Substitutions in a minibinder against an NTF2 family protein

The target is a nuclear transport factor 2 (NTF2) family protein from an Actinomycetes bacterium, possibly a single domain of it. Its site takes in the Gly68 to Pro71 loop, a helix carrying Arg85 and the loop after it, the stretch from Arg117 to Gly123, and a proline-rich tail.

Target sequence: MERARHPKIRAQLPRLREIPRESSELLNANDFTELQQLLSRYCHIVDTTAWDELDHIFTDDASVTVAGVYPTATGLAALRELYARMNHPIAHTSSSVIVVEDGDARARLASKWVTVRVDGSTGTGVYEDVVERTPVGWRIRERVAKPAVPARPVPA

The starting binder, the first incumbent, has two helices and 68 residues: MEEIAKIREEVFDAQFAVMNYLQDLIYSGKLSLEERAELMEIRAKLNAEFTEIAEELRDLYEEEKAKQ

Here is the predicted structure of the unmutated complex.
């Protein structure tokens, strides 16, 4: 018995920048843990529409771009407006985090996200982030969300 | 000045209204994967056009503001 063919997502996901092949020497294990918490906190804040808590995850001058979907917003006031205006799924989760060190107080992150909507449909893609260590912890300085586009069948 | 600022706000509102409608359609659960991919491409083109218009209006607003 043959199963129905499933379309694949490929080549439409954003390519990662060069990933270091050597061990991390600028960030410690606690930093890596804190970055995981930062990404998790983002998902909780968005899913609960806690826009007054965006400064818990973003720097004051942070920017967010949802590539091909919404205009770039820069600064906390613009970010609150962006998030308040977007149509949101009911839930986000992110995982598959790669950290590319950029000094002892900055890193570039790539992670994957999956979303679920009320009707059960899903979305997925990549977050490409610049994160910075601040006196109050790690914060996102720049986020680009890149939705995955399903691959189309190759014409016959 | 007031007219340009009003037009900027209206274009911004229209951009979000269109994009949010497309998000609802794309993720409605009623589309094939192929239809979803086609609409996502159209969505990207529309976002680029709105963004271009918004940038032109911002430039016009700043030019007029500098004369004040």
């Amino acid at each position: 018995m043959e199963r129905a063919r499933h379309p694949k997502i490929r080549a439409q996901l954003p390519r990662l920048r060069e990933i270091p092949r050597e061990s991390s020497e600028l960030l410690n294990a606690n930093d890596f843990t804190e970055l995981q918490q930062l990404l998790s906190r983002y998902c909780h804040i968005v899913d609960t529409t806690a826009w007054d808590e965006l400064d818990h995850i973003f720097t004051d001058d942070a920017s967010v771009t949802v590539a091909g979907v919404y205009p770039t917003a820069t600064g906390l006031a613009a970010l609150r407006e962006l998030y308040a205006r977007m149509n949101h799924p009911i839930a986000h989760t992110s995982s598959s985090v790669i950290v590319v060190e950029d000094g002892d107080a900055r890193a570039r992150l790539a992670s994957k996200w999956v979303t679920v909507r009320v009707d059960g449909s899903t979305g997925t893609g990549v977050y490409e982030d610049v994160v910075e260590r601040t006196p109050v912890g790690w914060r996102i300085r720049e986020r680009v969300a890149k939705p995955a586009v399903p691959a189309r069948p190759v014409p016959a | 000045m007031e007219e340009i600022a009003k037009i900027r706000e209206e274009v911004f509102d229209a951009q979000f209204a269109v994009m949010n409608y497309l998000q609802d359609l794309i993720y409605s659960g009623k589309l094939s994967l192929e239809e979803r991919a086609e609409l996502m491409e159209i969505r990207a083109k529309l976002n680029a056009e709105f963004t271009e218009i918004a940038e032109e209006l911002r430039d016009l607003y700043e030019e007029e503001k500098a004369k004040q």

All structures and outcomes here come from computational prediction, and none has been tested experimentally.

Step 1 makes Asn20Asp, Glu41Trp and Lys45Glu in the binder. Asn20 hydrogen-bonds to target Tyr70 and the backbone of Arg85 and Asn87, Glu41 pairs with target Arg152, and Lys45 has no stable partner. Given these substitutions, the variant is expected to roughly equal the incumbent in binding, and is set aside. Trp41 lies against target Val149 and Arg152, and Glu45 takes over the salt bridge. Asp20 bonds only to target Asn87, probably because a carboxylate cannot donate to backbone carbonyls. Gains and losses may cancel.

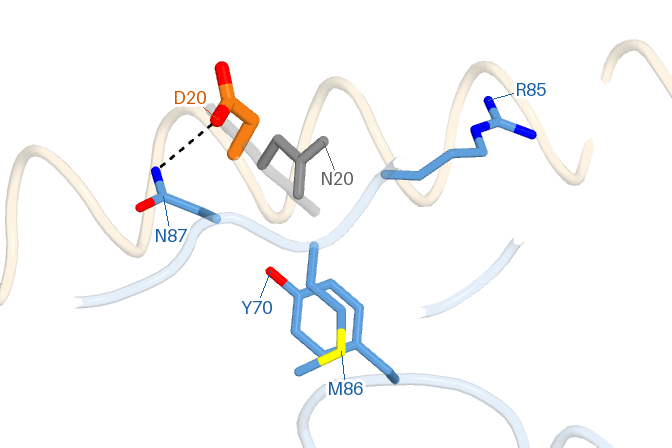
Asn20Asp beside target Tyr70, Arg85 and Asn87, with the old side chain gray, the new one orange and target residues blue. Dashes in these pictures mark polar contacts in a single prediction; the text follows the consensus of the predictions, so the two can differ.

Step 2 makes Gln23Asn, Leu33Asp and Glu62Asp. Gln23 rests on target Val69 and Leu33 on target Pro150, while Glu62 has no partner. Together they are predicted to be strongly detrimental to binding. No reliable complex emerges. Shortening residue 23 or putting a charge beside proline could each cost nonpolar contact.

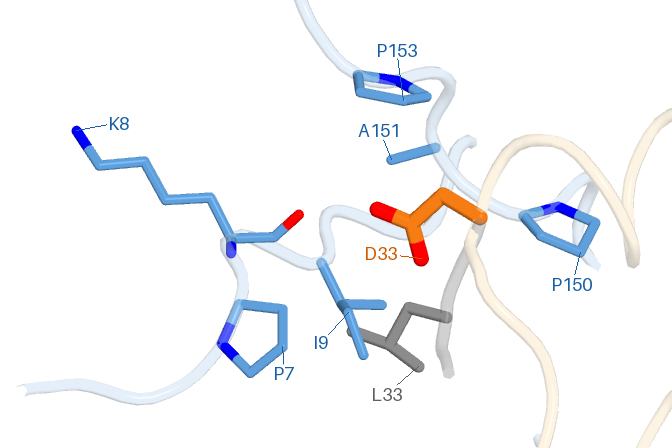
Leu33Asp near target Pro150, Ala151 and Pro153.

Step 3 makes Leu33Pro, Arg36Lys and Glu63Lys. Leu33 meets target Pro150, Arg36 bonds to the target Thr122 backbone, and Glu63 has no partner. With these, the modelled complex is about as stable as before, and the incumbent stays. Pro33 only grazes the tail, but Lys36 settles on target Pro150 and binder Asp24 pairs with target Arg117, perhaps compensating.

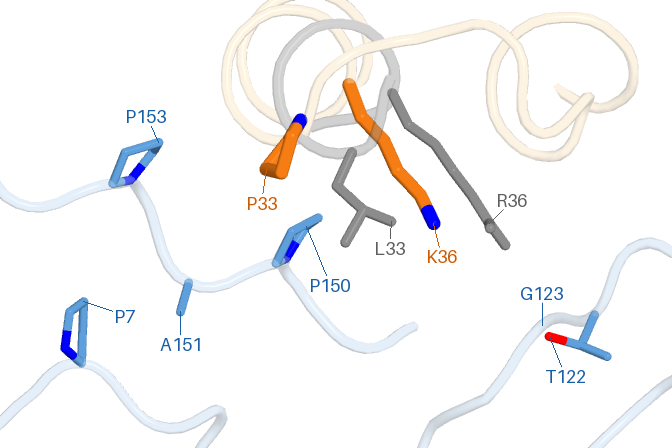
Leu33Pro and Arg36Lys with target Thr122 and Pro150.

Step 4 makes Tyr27Glu, Arg36Met and Glu38Asp. Tyr27 leans on target Arg117 and has a backbone hydrogen bond to Ser121, Arg36 holds target Thr122, and Glu38 brushes target Arg152. The variant is expected to bind about as well as the incumbent, which stays. Glu27 and Asp38 form salt bridges with target Arg117 and Arg152 respectively, possibly offsetting the hydrogen bond that Met36 cannot make.

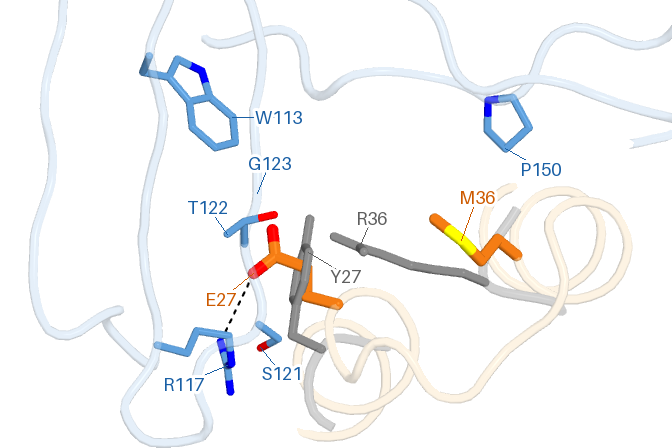
Tyr27Glu and Arg36Met with target Arg117, Ser121, Thr122 and Pro150.

Step 5 makes Phe12Asp, Phe16Trp and Asn20Ser. Phe12 covers target Glu81 and Arg85, Phe16 nestles among target Tyr70, Pro71, Leu82 and Arg85, and Asn20 bonds alongside. The set is predicted to be detrimental to binding, and the placement becomes uncertain. Aspartate may repel target Glu81, tryptophan may be too bulky, and serine may be too short.

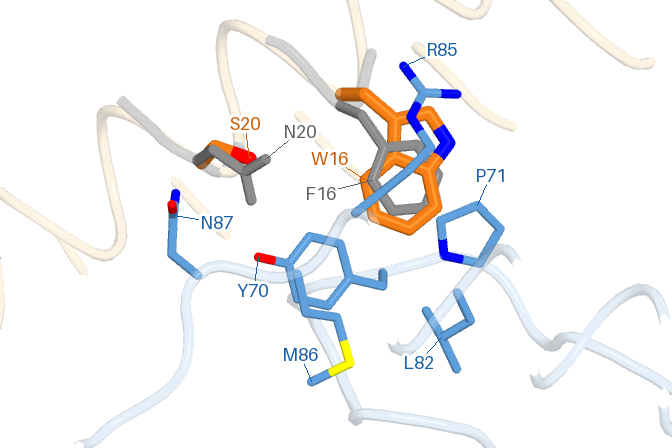
Phe16Trp and Asn20Ser among target Tyr70, Pro71, Leu82, Arg85 and Asn87.

Step 6 makes Gln15Arg, Glu41Trp and Lys45Glu. Gln15 touches target Pro71, Glu41 pairs with target Arg152, and Lys45 is free. The modelled complex is more stable, and this variant becomes the incumbent. Arg15 stays on target Pro71. Trp41 lies against target Val149 and Arg152 and bonds to the Pro150 backbone, Glu45 pairs with Arg152, and binder Glu34 and Ala37 reach target Pro153. The indole apparently gives the tail a broad surface while the salt bridge moves one helical turn along. The difference from step 1 lies in keeping Asn20, adding Arg15, or both.

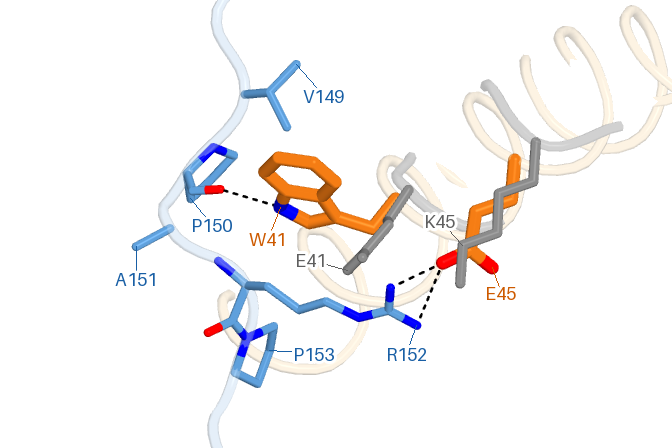
Glu41Trp and Lys45Glu along target Val149 to Pro153.

Step 7 makes Ile7Leu, Leu33Phe and Thr51Asp, at positions with no persistent target contact in the incumbent. The variant is expected to surpass the incumbent in binding, and replaces it. Phe33 reaches target Pro150, and binder Gln23 gains contact with target Asn87. Aromatic rings sit well against proline, which may help, though the other substitutions could act through the binder's helices.

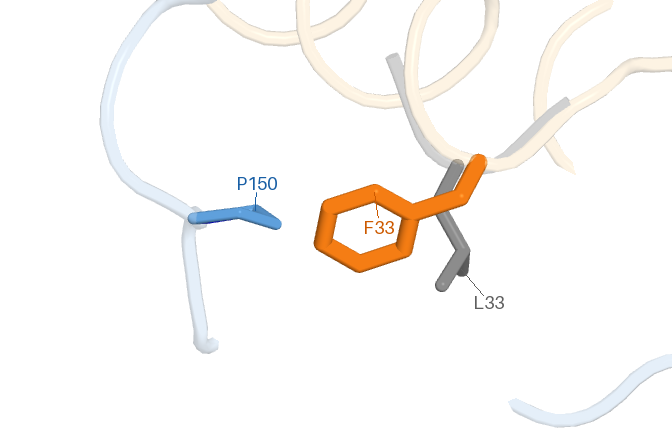
Leu33Phe beside target Pro150.

Step 8 makes Asn20Val, Glu38Met and Glu45Asp. Asn20 bonds to target Tyr70, Arg85 and Asn87, and both glutamates pair with target Arg152. The combination is predicted to be very harmful to binding, with no dependable pose. Valine has no side-chain hydrogen bonds to offer, methionine removes a charge, and aspartate shortens the reach of another, so several losses may add up.

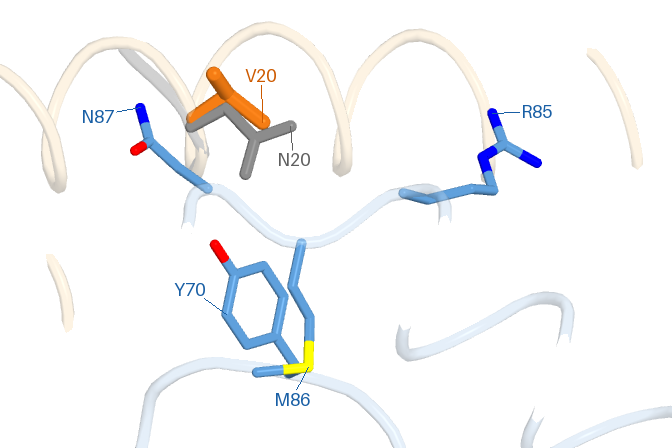
Asn20Val, laid onto the earlier design's pose, by target Tyr70, Arg85 and Asn87.

Step 9 makes Met19Ile, Gly29Leu and Trp41Val. Met19 lies on target Val69 and Tyr70, loop residue Gly29 skims target Asp119 and Ser121, and Trp41 supports the target's tail. The complex is computed to be far less stable, and its geometry is unresolved. Valine lacks the indole's surface and donor, while the other substitutions could disturb the binder's first helix and turn.

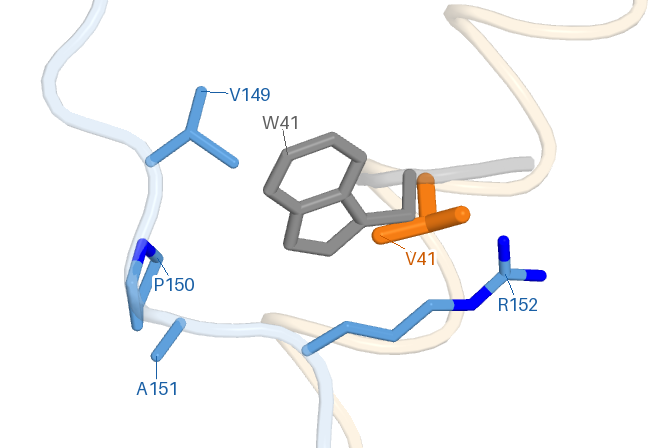
Trp41Val, laid onto the earlier design's pose, by target Val149 to Arg152.

Step 10 makes Phe12Leu, Arg15Gln and Glu45Lys, whose old side chains meet target Arg85, Pro71 and Arg152 respectively. The variant is expected to fall short of the incumbent in binding. Gln15 keeps its contact, but Leu12 hardly reaches target Arg85, Lys45 loses the salt bridge, and the contacts with target Pro153 made by binder Glu34 and Ala37 disappear. A positive charge probably suits target Arg152 poorly.

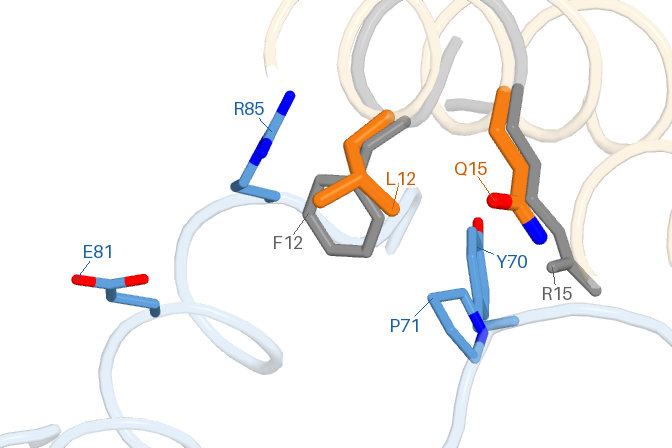
Phe12Leu and Arg15Gln with target Pro71, Glu81 and Arg85.

Step 11 makes Phe16Tyr, Met19Ile and Glu38Ile. Phe16 and Met19 flank target Tyr70, and Glu38 meets target Arg152 and Pro153. These are predicted to be severely detrimental to binding, and no trustworthy placement results. A buried hydroxyl or a lost salt bridge could be responsible. Met19Ile, shared with step 9, is also suspect, though never tested alone.

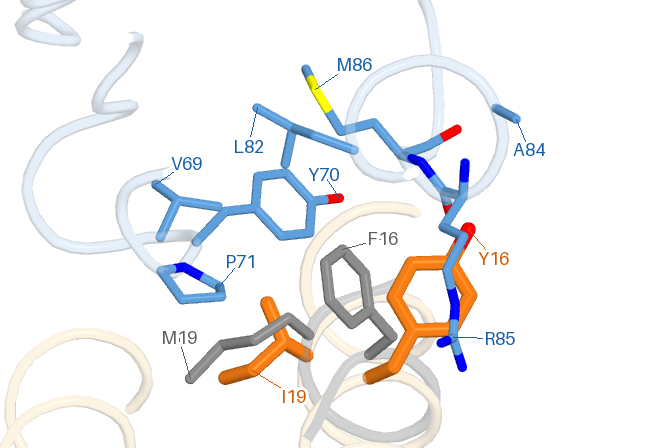
Phe16Tyr and Met19Ile, laid onto the earlier design's pose, among target Val69, Tyr70, Pro71, Leu82 and Arg85.

Step 12 makes Arg15Gln, Trp41Glu and Glu45Lys. Arg15 touches target Pro71, while Trp41 and Glu45 hold the target's tail. The modelled complex is less stable. Neither Glu41 nor Lys45 finds a lasting partner, and binder Glu34 and Ala37 slip off the tail's prolines. This reverses step 6 and supports the value of its substitutions as a group.

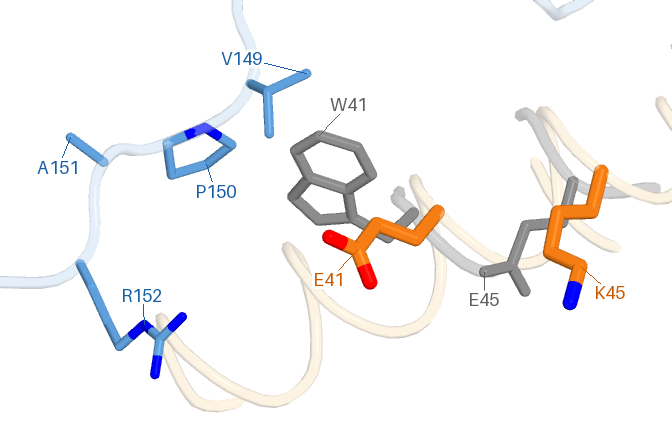
Trp41Glu and Glu45Lys along target Val149 to Arg152.

Step 13 makes Phe12Leu, Arg36Gln and Trp41Glu. Phe12 rests on target Arg85, Arg36 bonds to target Thr122, and Trp41 lies along the tail. The variant is expected to bind far more weakly than the incumbent. The binder shifts: Leu12 still meets target Arg85 and Gln36 moves to target Pro150, but Glu41 has no partner and binder Phe16 leaves target Pro71. Losing two holds on the second helix at once may loosen the whole interface.

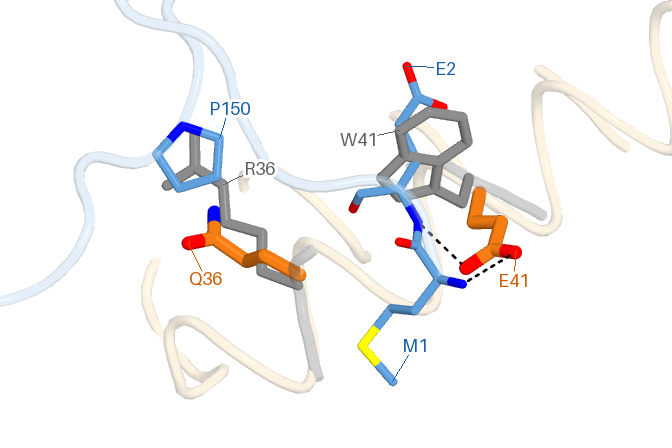
Trp41Glu and Arg36Gln, with the old binder laid onto the new pose, and target Met1, Glu2 and Pro150.

Step 14 makes Phe33His, Ala44Ser and Glu63Lys. Phe33 sits on target Pro150, Ala44 grazes target Gly68, and Glu63 is free. The set is predicted to be beneficial for binding and gives the new incumbent. His33 and Lys63 have no stable target contact, and Ser44 remains marginal. The contacts do not explain the gain, which suggests that the Phe33 contact of step 7 is dispensable.

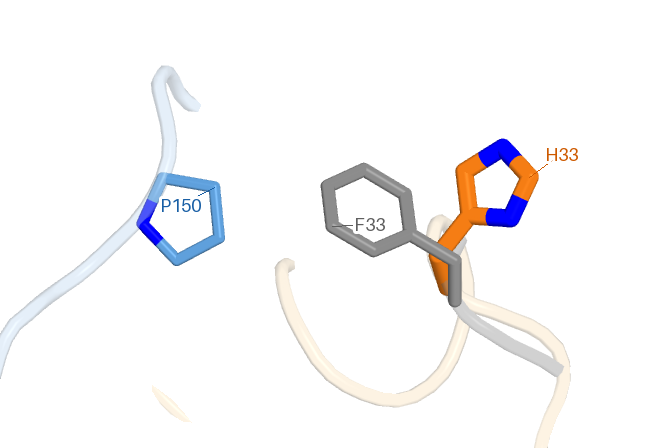
Phe33His near target Pro150.

Step 15 makes Arg15Gln, Tyr21Lys and Arg36Lys. Arg15 touches target Pro71, Tyr21 has no target partner, and Arg36 bonds to target Thr122. The computed complex is less stable. Gln15 keeps its contact, while Lys36 only brushes target Thr122. That lost bond may matter, but step 3 tolerates the same substitution. Arg15Gln recurs from steps 10 and 12, hinting at a preference for arginine that the contacts leave unexplained.

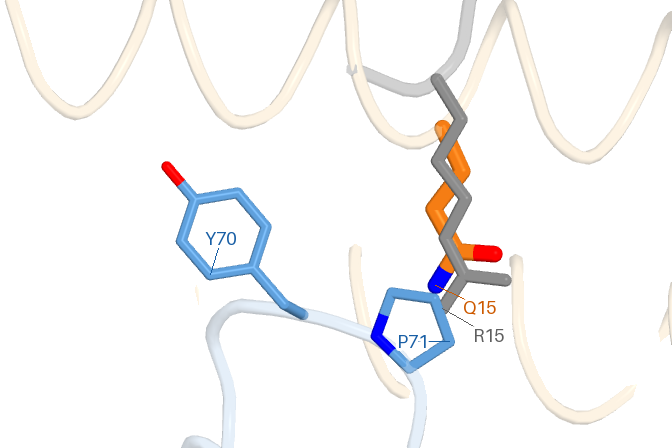
Arg15Gln beside target Tyr70 and Pro71.

Step 16 makes Gln23Met, Asp24Glu and Gly29Lys. Gln23 spans target Val69 and Asn87, Asp24 bonds to target Asn87, and Gly29 lies near target Asp119 and Ser121. The variant is expected to fall far short of the incumbent in binding, with no clear pose. The polar fit around target Asn87 may be exacting, or the binder's turn may need glycine.

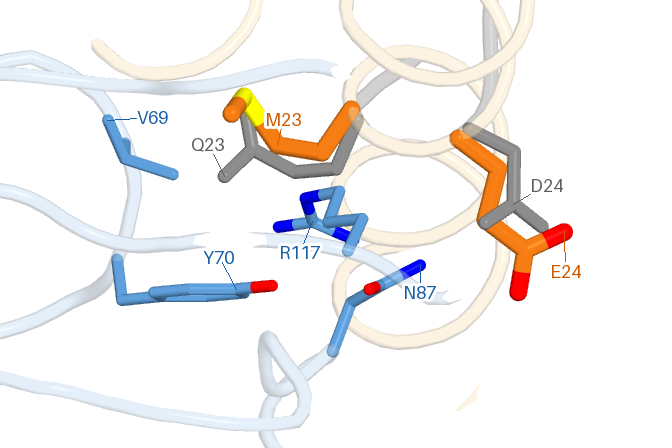
Gln23Met and Asp24Glu, laid onto the earlier design's pose, with target Val69, Asn87 and Arg117.

Step 17 makes Asn20Leu, Gln23Leu and Ser28His. Asn20 and Gln23 both meet target Asn87, and Ser28 skims target Asp119. The trio is predicted to be highly detrimental to binding, and the binder cannot be placed reliably. Replacing both amides with leucine would probably bury polar target groups without partners.

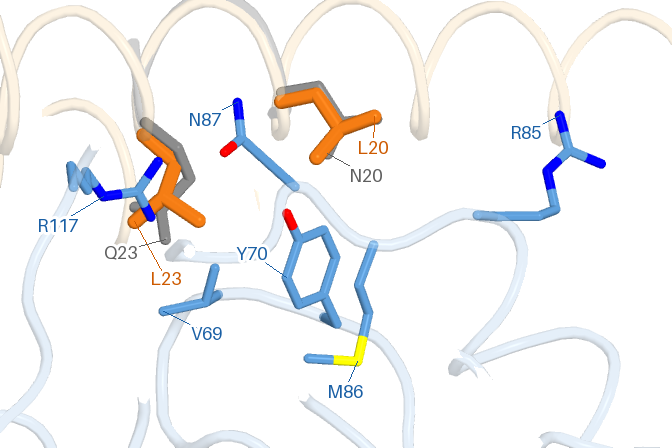
Asn20Leu and Gln23Leu, laid onto the earlier design's pose, with target Val69, Tyr70, Arg85 and Asn87.

Step 18 makes Asn20Tyr, Ser28Ala and Arg43Glu. Asn20 bonds to target Tyr70, Arg85 and Asn87, Ser28 lies by target Asp119, and Arg43 leans on target Val69. The modelled complex is much less stable and lacks a credible pose. Tyrosine is likely too large for the asparagine's niche, although the charge reversal at binder position 43 may contribute.

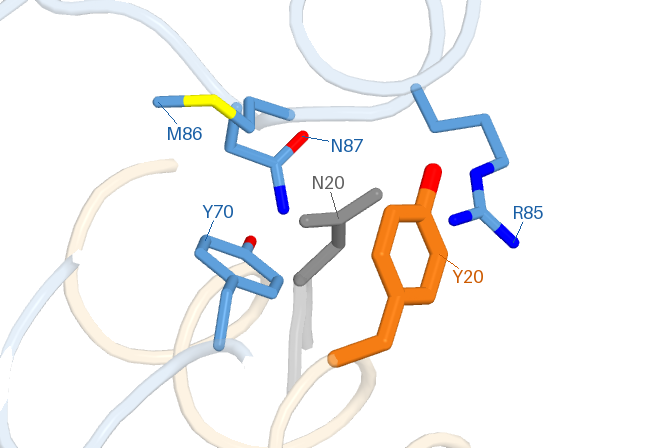
Asn20Tyr among target Tyr70, Arg85, Met86 and Asn87.

The best design is the step 14 variant, which carries Ile7Leu, Gln15Arg, Leu33His, Glu41Trp, Ala44Ser, Lys45Glu, Thr51Asp and Glu63Lys. It is predicted to bind far better than the start, with a confidently modelled interface.

Final sequence: MEEIAKLREEVFDARFAVMNYLQDLIYSGKLSHEERAELMWIRSELNAEFDEIAEELRDLYEKEKAKQ

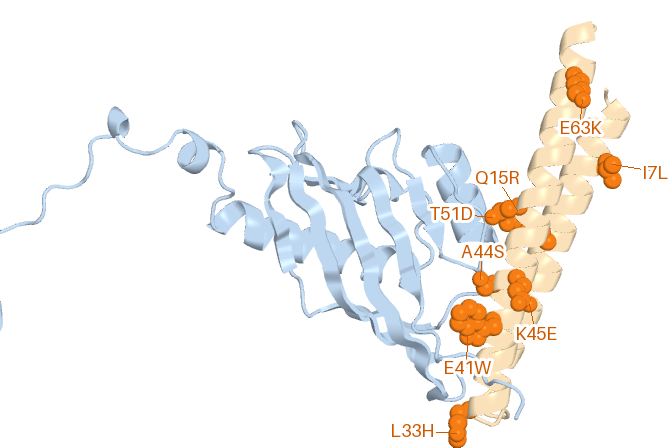
The final complex, with the target pale blue, the binder pale orange and side chains that differ from the start as orange spheres.

Since every step combines substitutions, preferences at single positions are inferences. On the binder's first helix, the predictions favor Phe12, Phe16 and Met19 over the target surface formed by Val69, Tyr70, Pro71, Leu82 and Arg85, with Asp13 pairing with target Arg85 and Arg15 beside target Pro71. Binder position 20 suits a small amide that both donates and accepts hydrogen bonds, supported by Gln23 and Asp24 around target Asn87. On the second helix, they favor Trp41 against the target's tail, with Glu38 and Glu45 pairing with target Arg152. Arg36 is worth keeping for the target Thr122 backbone, though it is sometimes replaceable, and binder positions 27 and 33 allow some variety.

The predictions argue against nonpolar or bulky residues at binder position 20, enlarging Phe16, branching at 19, replacing Gly29, giving up the indole at 41, and lysine at 45 beside target Arg152.